Substitutions in a nanobody against an actinomycete protein

The target was a pyridoxamine 5'-phosphate oxidase N-terminal domain-containing protein from Actinomycetes. The site considered here spanned several strands, a helix and nearby loops, and mixed charged side chains with nonpolar ones.

Target sequence: MSRHGLDWDDPRLDGFWSQRRYATVTTLRRDGRPHTVPVAPVVDRTGRRVLILAAGSSQKVRNVEAAGGEARVTVCEIDGRHWVTVEGRAHVVRDPAVVADAERRYAERFRQPRVNPERVIVVVDVDRLLGTLGER

The binder was a nanobody of 120 residues, with this starting sequence: EVQLVESGGGLVQPGGSLRLSCAASGFSSGFVNMAWFRQAPGKEREFVAESRSFGGTNYGASVVGRFTMSRDDSKNTVYLQMNSLRAEDTAVYYCAAGYRSGGRSIFKYWGQGTLVTVSS

The predicted pose of the binder on its target:
Amino acid sequence: MSRHGLDWDDPRLDGFWSQRRYATVTTLRRDGRPHTVPVAPVVDRTGRRVLILAAGSSQKVRNVEAAGGEARVTVCEIDGRHWVTVEGRAHVVRDPAVVADAERRYAERFRQPRVNPERVIVVVDVDRLLGTLGER
Amino acid sequence: EVQLVESGGGLVQPGGSLRLSCAASGFSSGFVNMAWFRQAPGKEREFVAESRSFGGTNYGASVVGRFTMSRDDSKNTVYLQMNSLRAEDTAVYYCAAGYRSGGRSIFKYWGQGTLVTVSS
Repeated sequence: MSRHGLDWDDPRLDGFWSQRRYATVTTLRRDGRPHTVPVAPVVDRTGRRVLILAAGSSQKVRNVEAAGGEARVTVCEIDGRHWVTVEGRAHVVRDPAVVADAERRYAERFRQPRVNPERVIVVVDVDRLLGTLGER
Repeated sequence: EVQLVESGGGLVQPGGSLRLSCAASGFSSGFVNMAWFRQAPGKEREFVAESRSFGGTNYGASVVGRFTMSRDDSKNTVYLQMNSLRAEDTAVYYCAAGYRSGGRSIFKYWGQGTLVTVSS
């Protein structure tokens, strides 16, 4: 069987993450049931992290905070036959300076985000990259 | 380009204090784990302190209670306040930056170091 592991240095990731697209994020509720919703992920390759802009009251934020700073999450980004999944551990950052920096990075990949005074950042420290990006 | 530049080292008497600074560029310090390490002549590099991006500061056993790490994200700078210095604190002090993976801190970026000499 082919292996789906990806290295952070794979040059095909440059093209993949430069395109605007939504992904799904999956977090776990307190009882272990999955919660999956769409997100617009921002990839920070220097920090090997994924940043997700979210409302502080959202269920995904509550799920991550309930897990105490090491919440297991996945983020799956799909483009037809090509896909990249992040498996990692997440926490929530509420510091306005961090939120503002994440908003600037969001604008680079997507568009200027709407003003949202309750915005927080779900930060996913990436343990593993998986996916299929076509021919090598 | 990620760069880390330490400053503030020097000669100090035992019992004295110094404050080290590490200026970061090429990334926002609020998004990475920052740490201080030190290396005395002829010894292996020793962990001093870590400030993780989601909070929590950890210290090495030899410095806990005497050293305090802090950050000023508006200046993209981290600090190490060193009090009650001892001769065994003499070392080159390095600033490091990295990320967490697999539940462990990994420090990929390093400064050039600043020398601290504690001598009577």

Residues were numbered sequentially along each chain, not by an antibody scheme. All structures and outcomes were computed rather than measured, each effect coming from a comparison of predicted interfaces. Every step altered the working design, meaning the best nanobody up to that point.

The first substitution, Tyr99Ile in the binding loop CDR3, reduced predicted binding. Neither the starting nanobody nor the variant could be placed reliably on the target, so contacts offered no explanation.

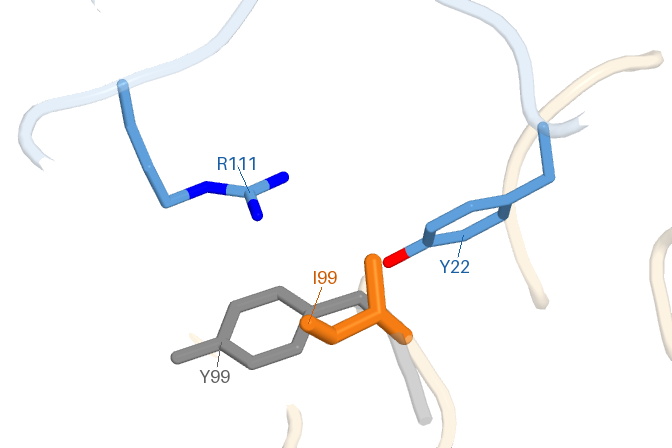
Tyr99Ile near target Tyr22 and Arg111, with the old binder laid onto the new pose, the old side chain gray, the new one orange and target residues blue. Each close-up shows one of several predicted models, with close polar atoms joined by dashes; only those that persist from model to model count as bonds in the text.

Val32Thr, in CDR1, increased predicted affinity. The nanobody now took a definite position, with its Thr32 hydrogen-bonded to target Arg49. Threonine resembles valine in shape but carries a hydroxyl, which probably suited this polar neighbor. Thr32 entered the working design.

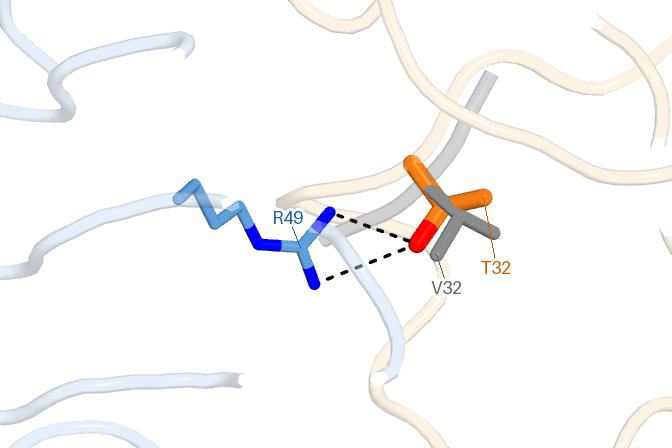
Val32Thr beside target Arg49.

With Lys108Leu in CDR3, predicted affinity was much lower. The lysine had lain near target Arg48, an apparently unfavorable pairing of positive charges, yet the leucine variant had no dependable placement. That contact did not explain the loss.

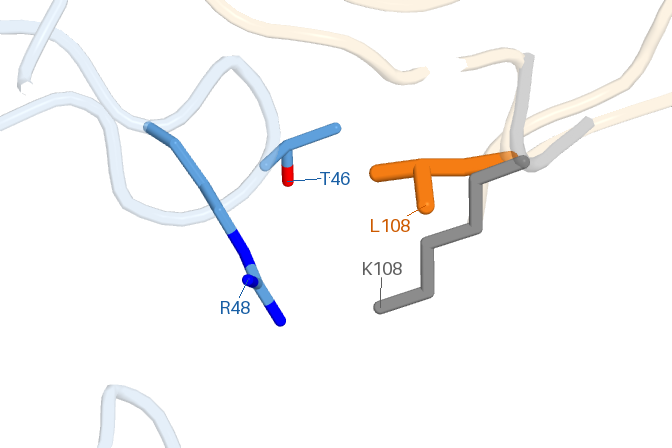
Lys108Leu laid onto the earlier pose, near target Thr46 and Arg48.

Phe31Gln in CDR1 greatly reduced predicted binding. The phenylalanine had rested against target Arg49, Leu51, Val98 and Asp101, with a backbone hydrogen bond to Arg49. The variant had no clear binding mode, suggesting that a polar amide could not replace a ring on this partly nonpolar patch.

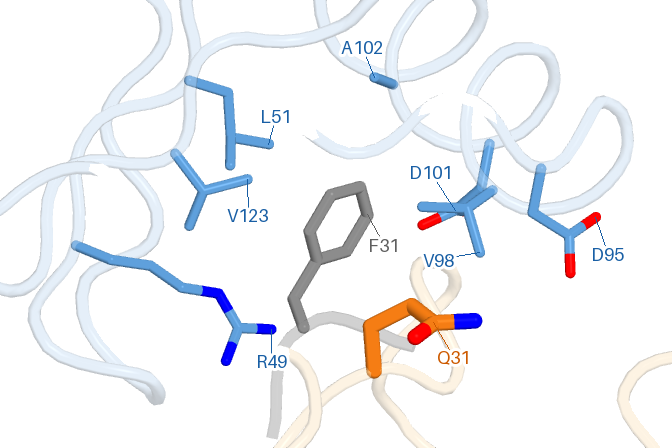
Phe31Gln laid onto the earlier pose, among target Arg49, Leu51, Val98 and Asp101.

Gly102Glu in CDR3 improved predicted binding. The glutamate preserved a backbone hydrogen bond to target Asp127, added packing against that residue and formed a salt bridge with target Arg128. These additions probably supplied the gain, and Glu102 was carried forward.

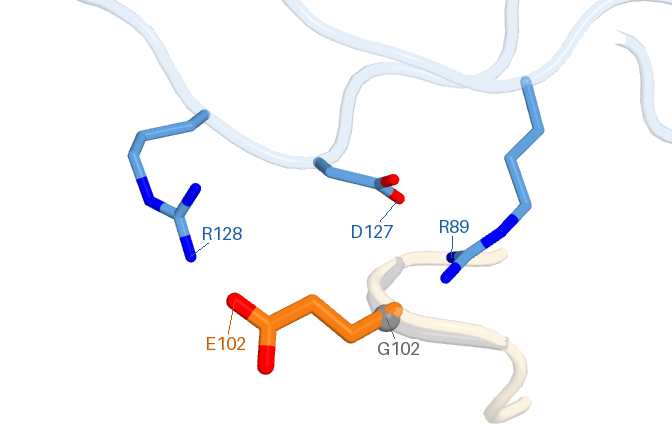
Gly102Glu with target Arg89, Asp127 and Arg128.

The next step combined Thr32Val, Ser101Leu and Glu102Gly, and predicted affinity decreased. Binder position 32 only grazed target Arg49 with either side chain. Leu101 traded serine's hydrogen bond to the target Val126 backbone for packing on Asp127, while Gly102 gave up the glutamate's packing and salt bridge. Binder Phe27 gained contact with target Thr46. Undoing two earlier gains probably contributed, though the effects could not be separated.

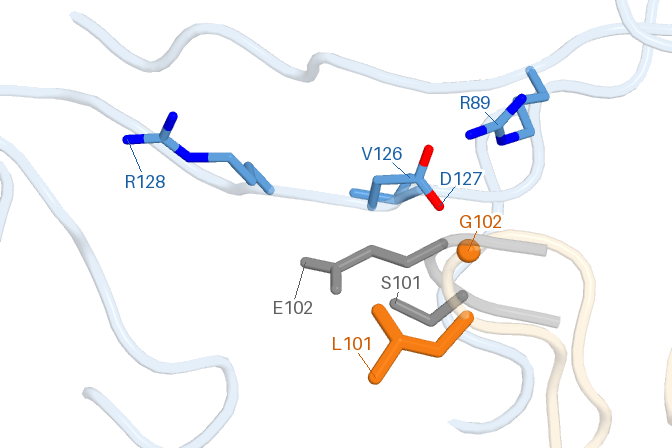
Glu102Gly and Ser101Leu with target Arg89, Val126, Asp127 and Arg128.

Ser101Pro lowered predicted affinity. Lacking a hydroxyl, proline lost the bond to the target Val126 backbone and only brushed Val126 and Asp127. Binder Arg100 exchanged a salt bridge with target Glu70 and packing on Asp125 for a backbone hydrogen bond to Arg89. In CDR1, Phe27 gained packing on target Thr46, while Phe31 lost it on target Arg49. The losses apparently outweighed the gains.

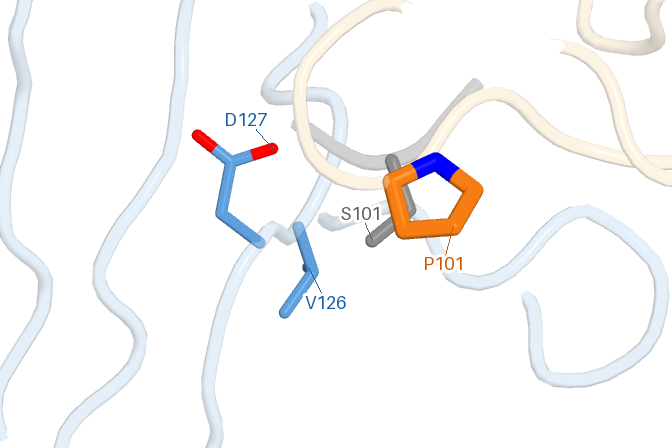
Ser101Pro beside target Val126 and Asp127.

Phe27Leu in CDR1 left predicted binding essentially unchanged. Phenylalanine had made glancing contact with target Thr46 and Arg105, and leucine just reached Arg105, so little seemed to depend on the ring. The working design kept Phe27.

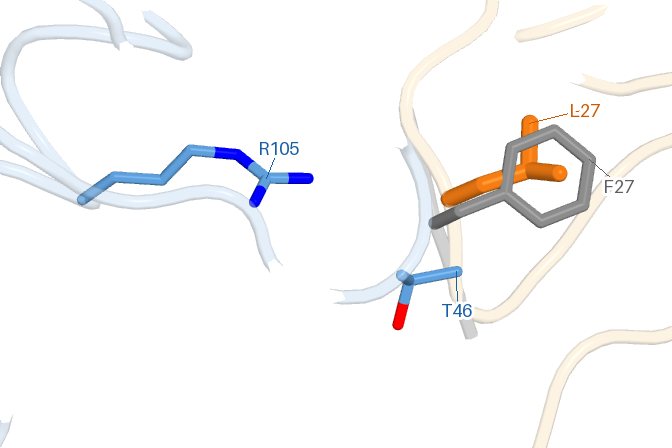
Phe27Leu near target Thr46 and Arg105.

After Gly30Leu in CDR1, predicted affinity decreased sharply. Glycine had scarcely met target Val98, whereas leucine lay against target Asp101, which lost its hydrogen bond from binder Ser28. New contacts from binder Phe31 to target Arg105 and from binder Ser53 to target Arg49 did not compensate. Covering a carboxylate with a nonpolar group while removing its partner may have been costly.

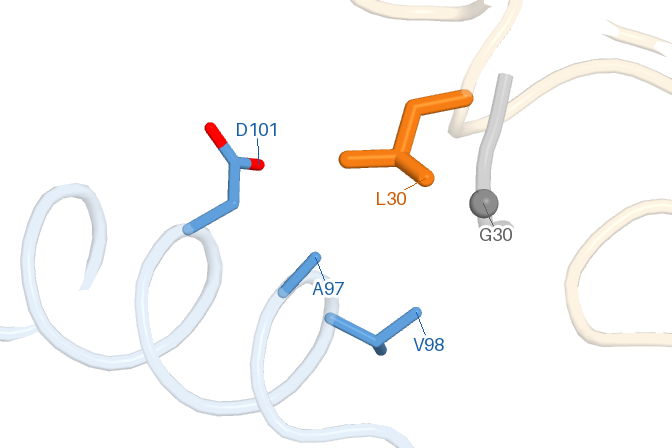
Gly30Leu with target Ala97, Val98 and Asp101.

Together, Phe31Tyr, Tyr99Lys and Gly103Asn made predicted affinity far lower. Binder Phe31 had occupied a patch including target Leu51, Val98, Ala102 and Val123. Binder Tyr99 had lain on target Gly47 and Arg48, hydrogen-bonding to the latter, while Gly103 hardly reached the target. No reliable complex remained. Disturbing two aromatic contacts was a plausible cause, but no single substitution could be blamed.

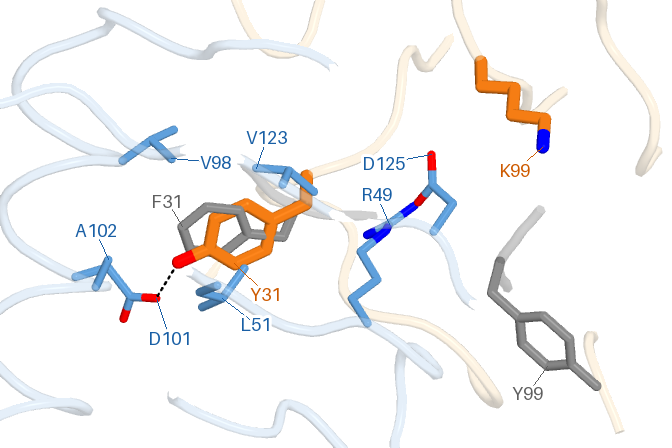
Phe31Tyr and Tyr99Lys, with target residues including Arg49, Leu51, Val98 and Val123.

Gly98Asp in CDR3 strongly reduced predicted binding. The glycine backbone had hydrogen-bonded to target Arg49, and the variant found no settled position. Although an acid near arginine might look attractive, the loop may have needed glycine's small size or backbone freedom.

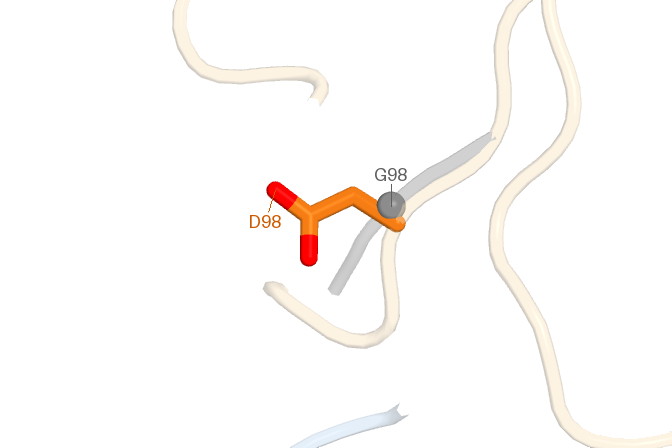
Gly98Asp laid onto the earlier pose, with no target residue near enough to draw.

Gly26Gln, Ser53Thr and Tyr99His, made in one step, caused a large decrease in predicted affinity. Binder Gly26 and Ser53 had only skimmed target Thr46 and His91, respectively, whereas Tyr99 had held target Gly47 and Arg48. Losing the tyrosine was thus a reasonable suspect, but the variant's placement was uncertain and the substitutions were not isolated.

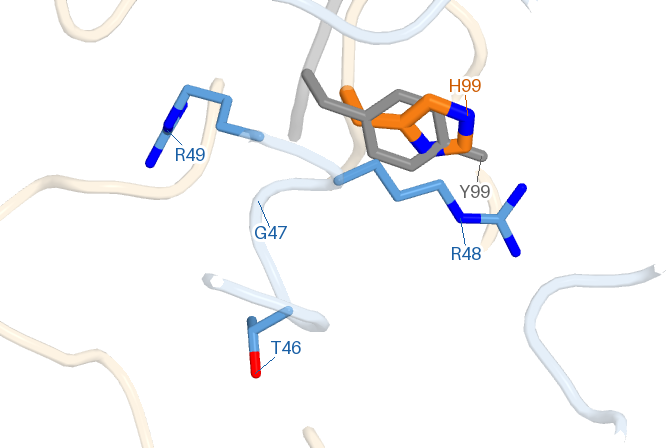
Tyr99His with target Thr46, Gly47, Arg48 and Arg49.

For Phe31Ile, predicted affinity was much lower. The ring's broad contact around target Leu51, Val98 and Val123 gave way to an ill-defined complex. Hydrophobicity alone seemed insufficient, since a short, branched side chain cannot cover the same surface as a flat ring.

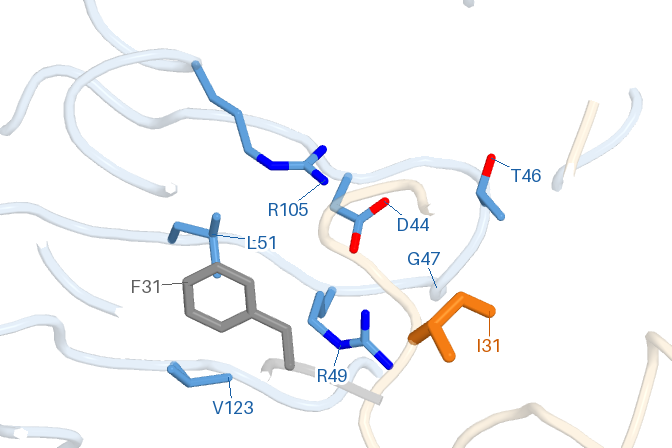
Phe31Ile laid onto the earlier pose, near target Asp44, Arg49, Leu51 and Val123.

Combining Gly30Arg, Phe31Trp and Ser101Pro greatly improved predicted binding. The nanobody shifted, and its Arg30 packed against target Val98 and Asp101, forming a salt bridge with Asp101 that leucine could not have made. Trp31 retained the backbone bond to target Arg49 and packing on Leu51, Val98, Asp101 and Ala102, and now lay against Asp44 instead of Arg49 and Val123. Pro101 lost serine's hydrogen bond and met the target only lightly.

Elsewhere, binder Asn33 and Ser53 gained hydrogen bonds to target Arg49, and binder Phe27 settled on target Thr46. Binder Asp73 no longer sat near the like-charged target Asp95, although binder Ser28 and Arg100 lost their links to target Asp101 and Glu70. Because proline alone had been unfavorable, the CDR1 pair probably drove the gain, but neither member was isolated. All three substitutions joined the working design.

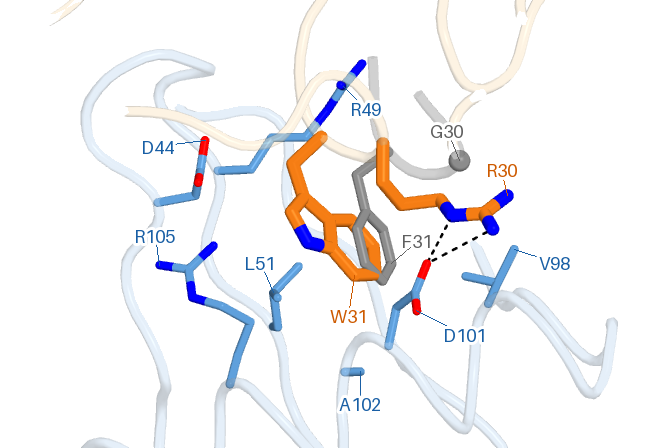
Phe31Trp and Gly30Arg among target Asp44, Arg49, Leu51, Val98 and Asp101.

Asn33Ser in CDR1 decreased predicted affinity. Asparagine had hydrogen-bonded to target Arg49, whereas serine made no consistent contact, presumably because it was too short.

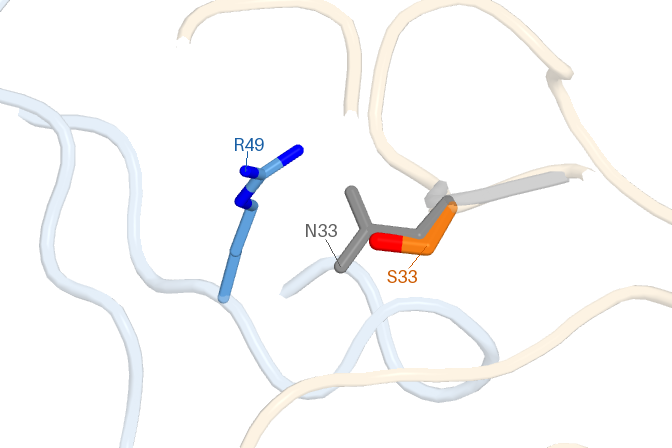
Asn33Ser beside target Arg49.

With Ser53Phe in CDR2, predicted binding was greatly reduced. The ring replaced a hydrogen bond to target Arg49 with packing on Arg49, Val93 and Val123, and binder Trp31 gained a hydrogen bond to target Asp101. However, binder Phe54 lost its packing on target Arg49 and Val98. The added bulk seemed to displace a useful neighbor as well as remove a polar contact.

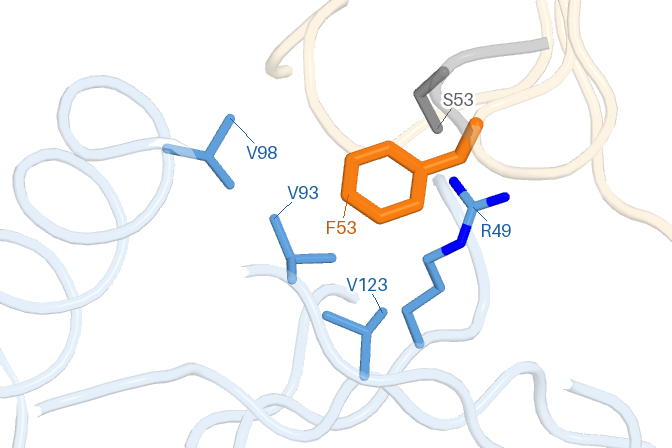
Ser53Phe with target Arg49, Val93, Val98 and Val123.

Arg30Lys, Trp31Tyr and Arg100Trp together lowered predicted affinity steeply. The original residues had supplied the salt bridge to target Asp101, the packing around Leu51 and a backbone bond to Arg89. The variant could not be positioned with confidence despite keeping a positive charge and a ring in CDR1, and the responsible substitution remained unknown.

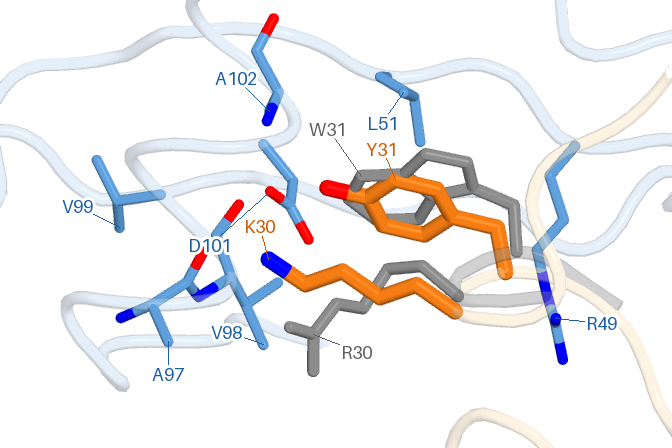
Trp31Tyr and Arg30Lys laid onto the earlier pose, near target Arg49, Leu51, Val98 and Asp101.

Pro101Lys reduced predicted binding. Lysine packed against target Asp127, which proline had only brushed, but binder Arg100 lost its backbone hydrogen bond to target Arg89. In this setting, proline may have held the loop in a useful shape.

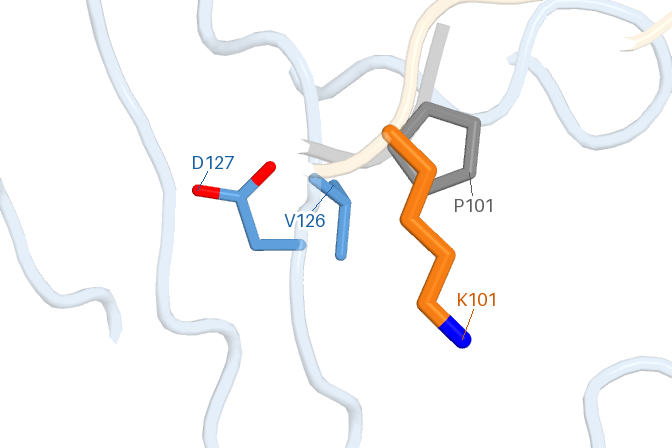
Pro101Lys beside target Val126 and Asp127.

The best design overall carried Gly30Arg, Phe31Trp, Val32Thr, Ser101Pro and Gly102Glu. Its interface was confidently modelled, and its predicted affinity was far higher than at the start.

Final sequence: EVQLVESGGGLVQPGGSLRLSCAASGFSSRWTNMAWFRQAPGKEREFVAESRSFGGTNYGASVVGRFTMSRDDSKNTVYLQMNSLRAEDTAVYYCAAGYRPEGRSIFKYWGQGTLVTVSS

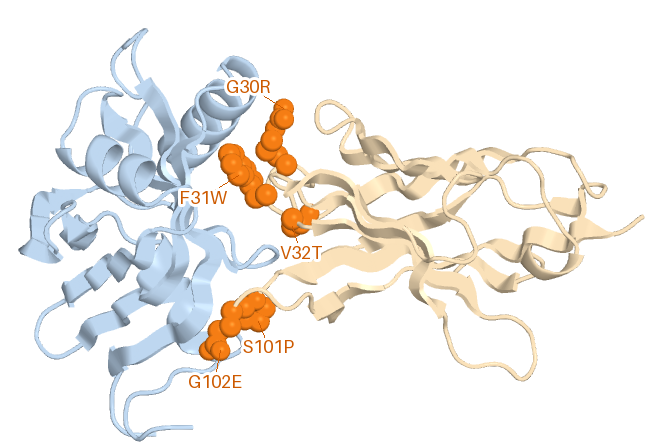
The whole final complex, with the target pale blue, the binder pale orange and side chains that differ from the start as orange spheres.

The predictions favored a binder anchored through CDR1. Position 31 called for a large aromatic ring, phenylalanine or tryptophan, over target Leu51, Val98 and Ala102, and the best combination paired tryptophan with binder Arg30 opposite target Asp101. Threonine was preferred to valine at binder position 32. Target Arg49 was best served by hydrogen bonds from binder Asn33 and Ser53, with room for Phe54 to pack alongside.

In CDR3, the favored arrangement kept Gly98, placed Tyr99 on target Gly47 and Arg48, and bonded the Arg100 backbone to target Arg89. Binder Glu102 lay against target Asp127, although its earlier salt bridge was absent from the final interface, and binder Lys108 paired with target Asp9. Proline at binder position 101 was favored only in company with the CDR1 substitutions. The binder changes to avoid, by these predictions, were leucine at 30 or 108, a nonaromatic residue at 31, a shorter side chain at 33, a bulky ring at 53, aspartate at 98, lysine at 101 and replacement of Tyr99.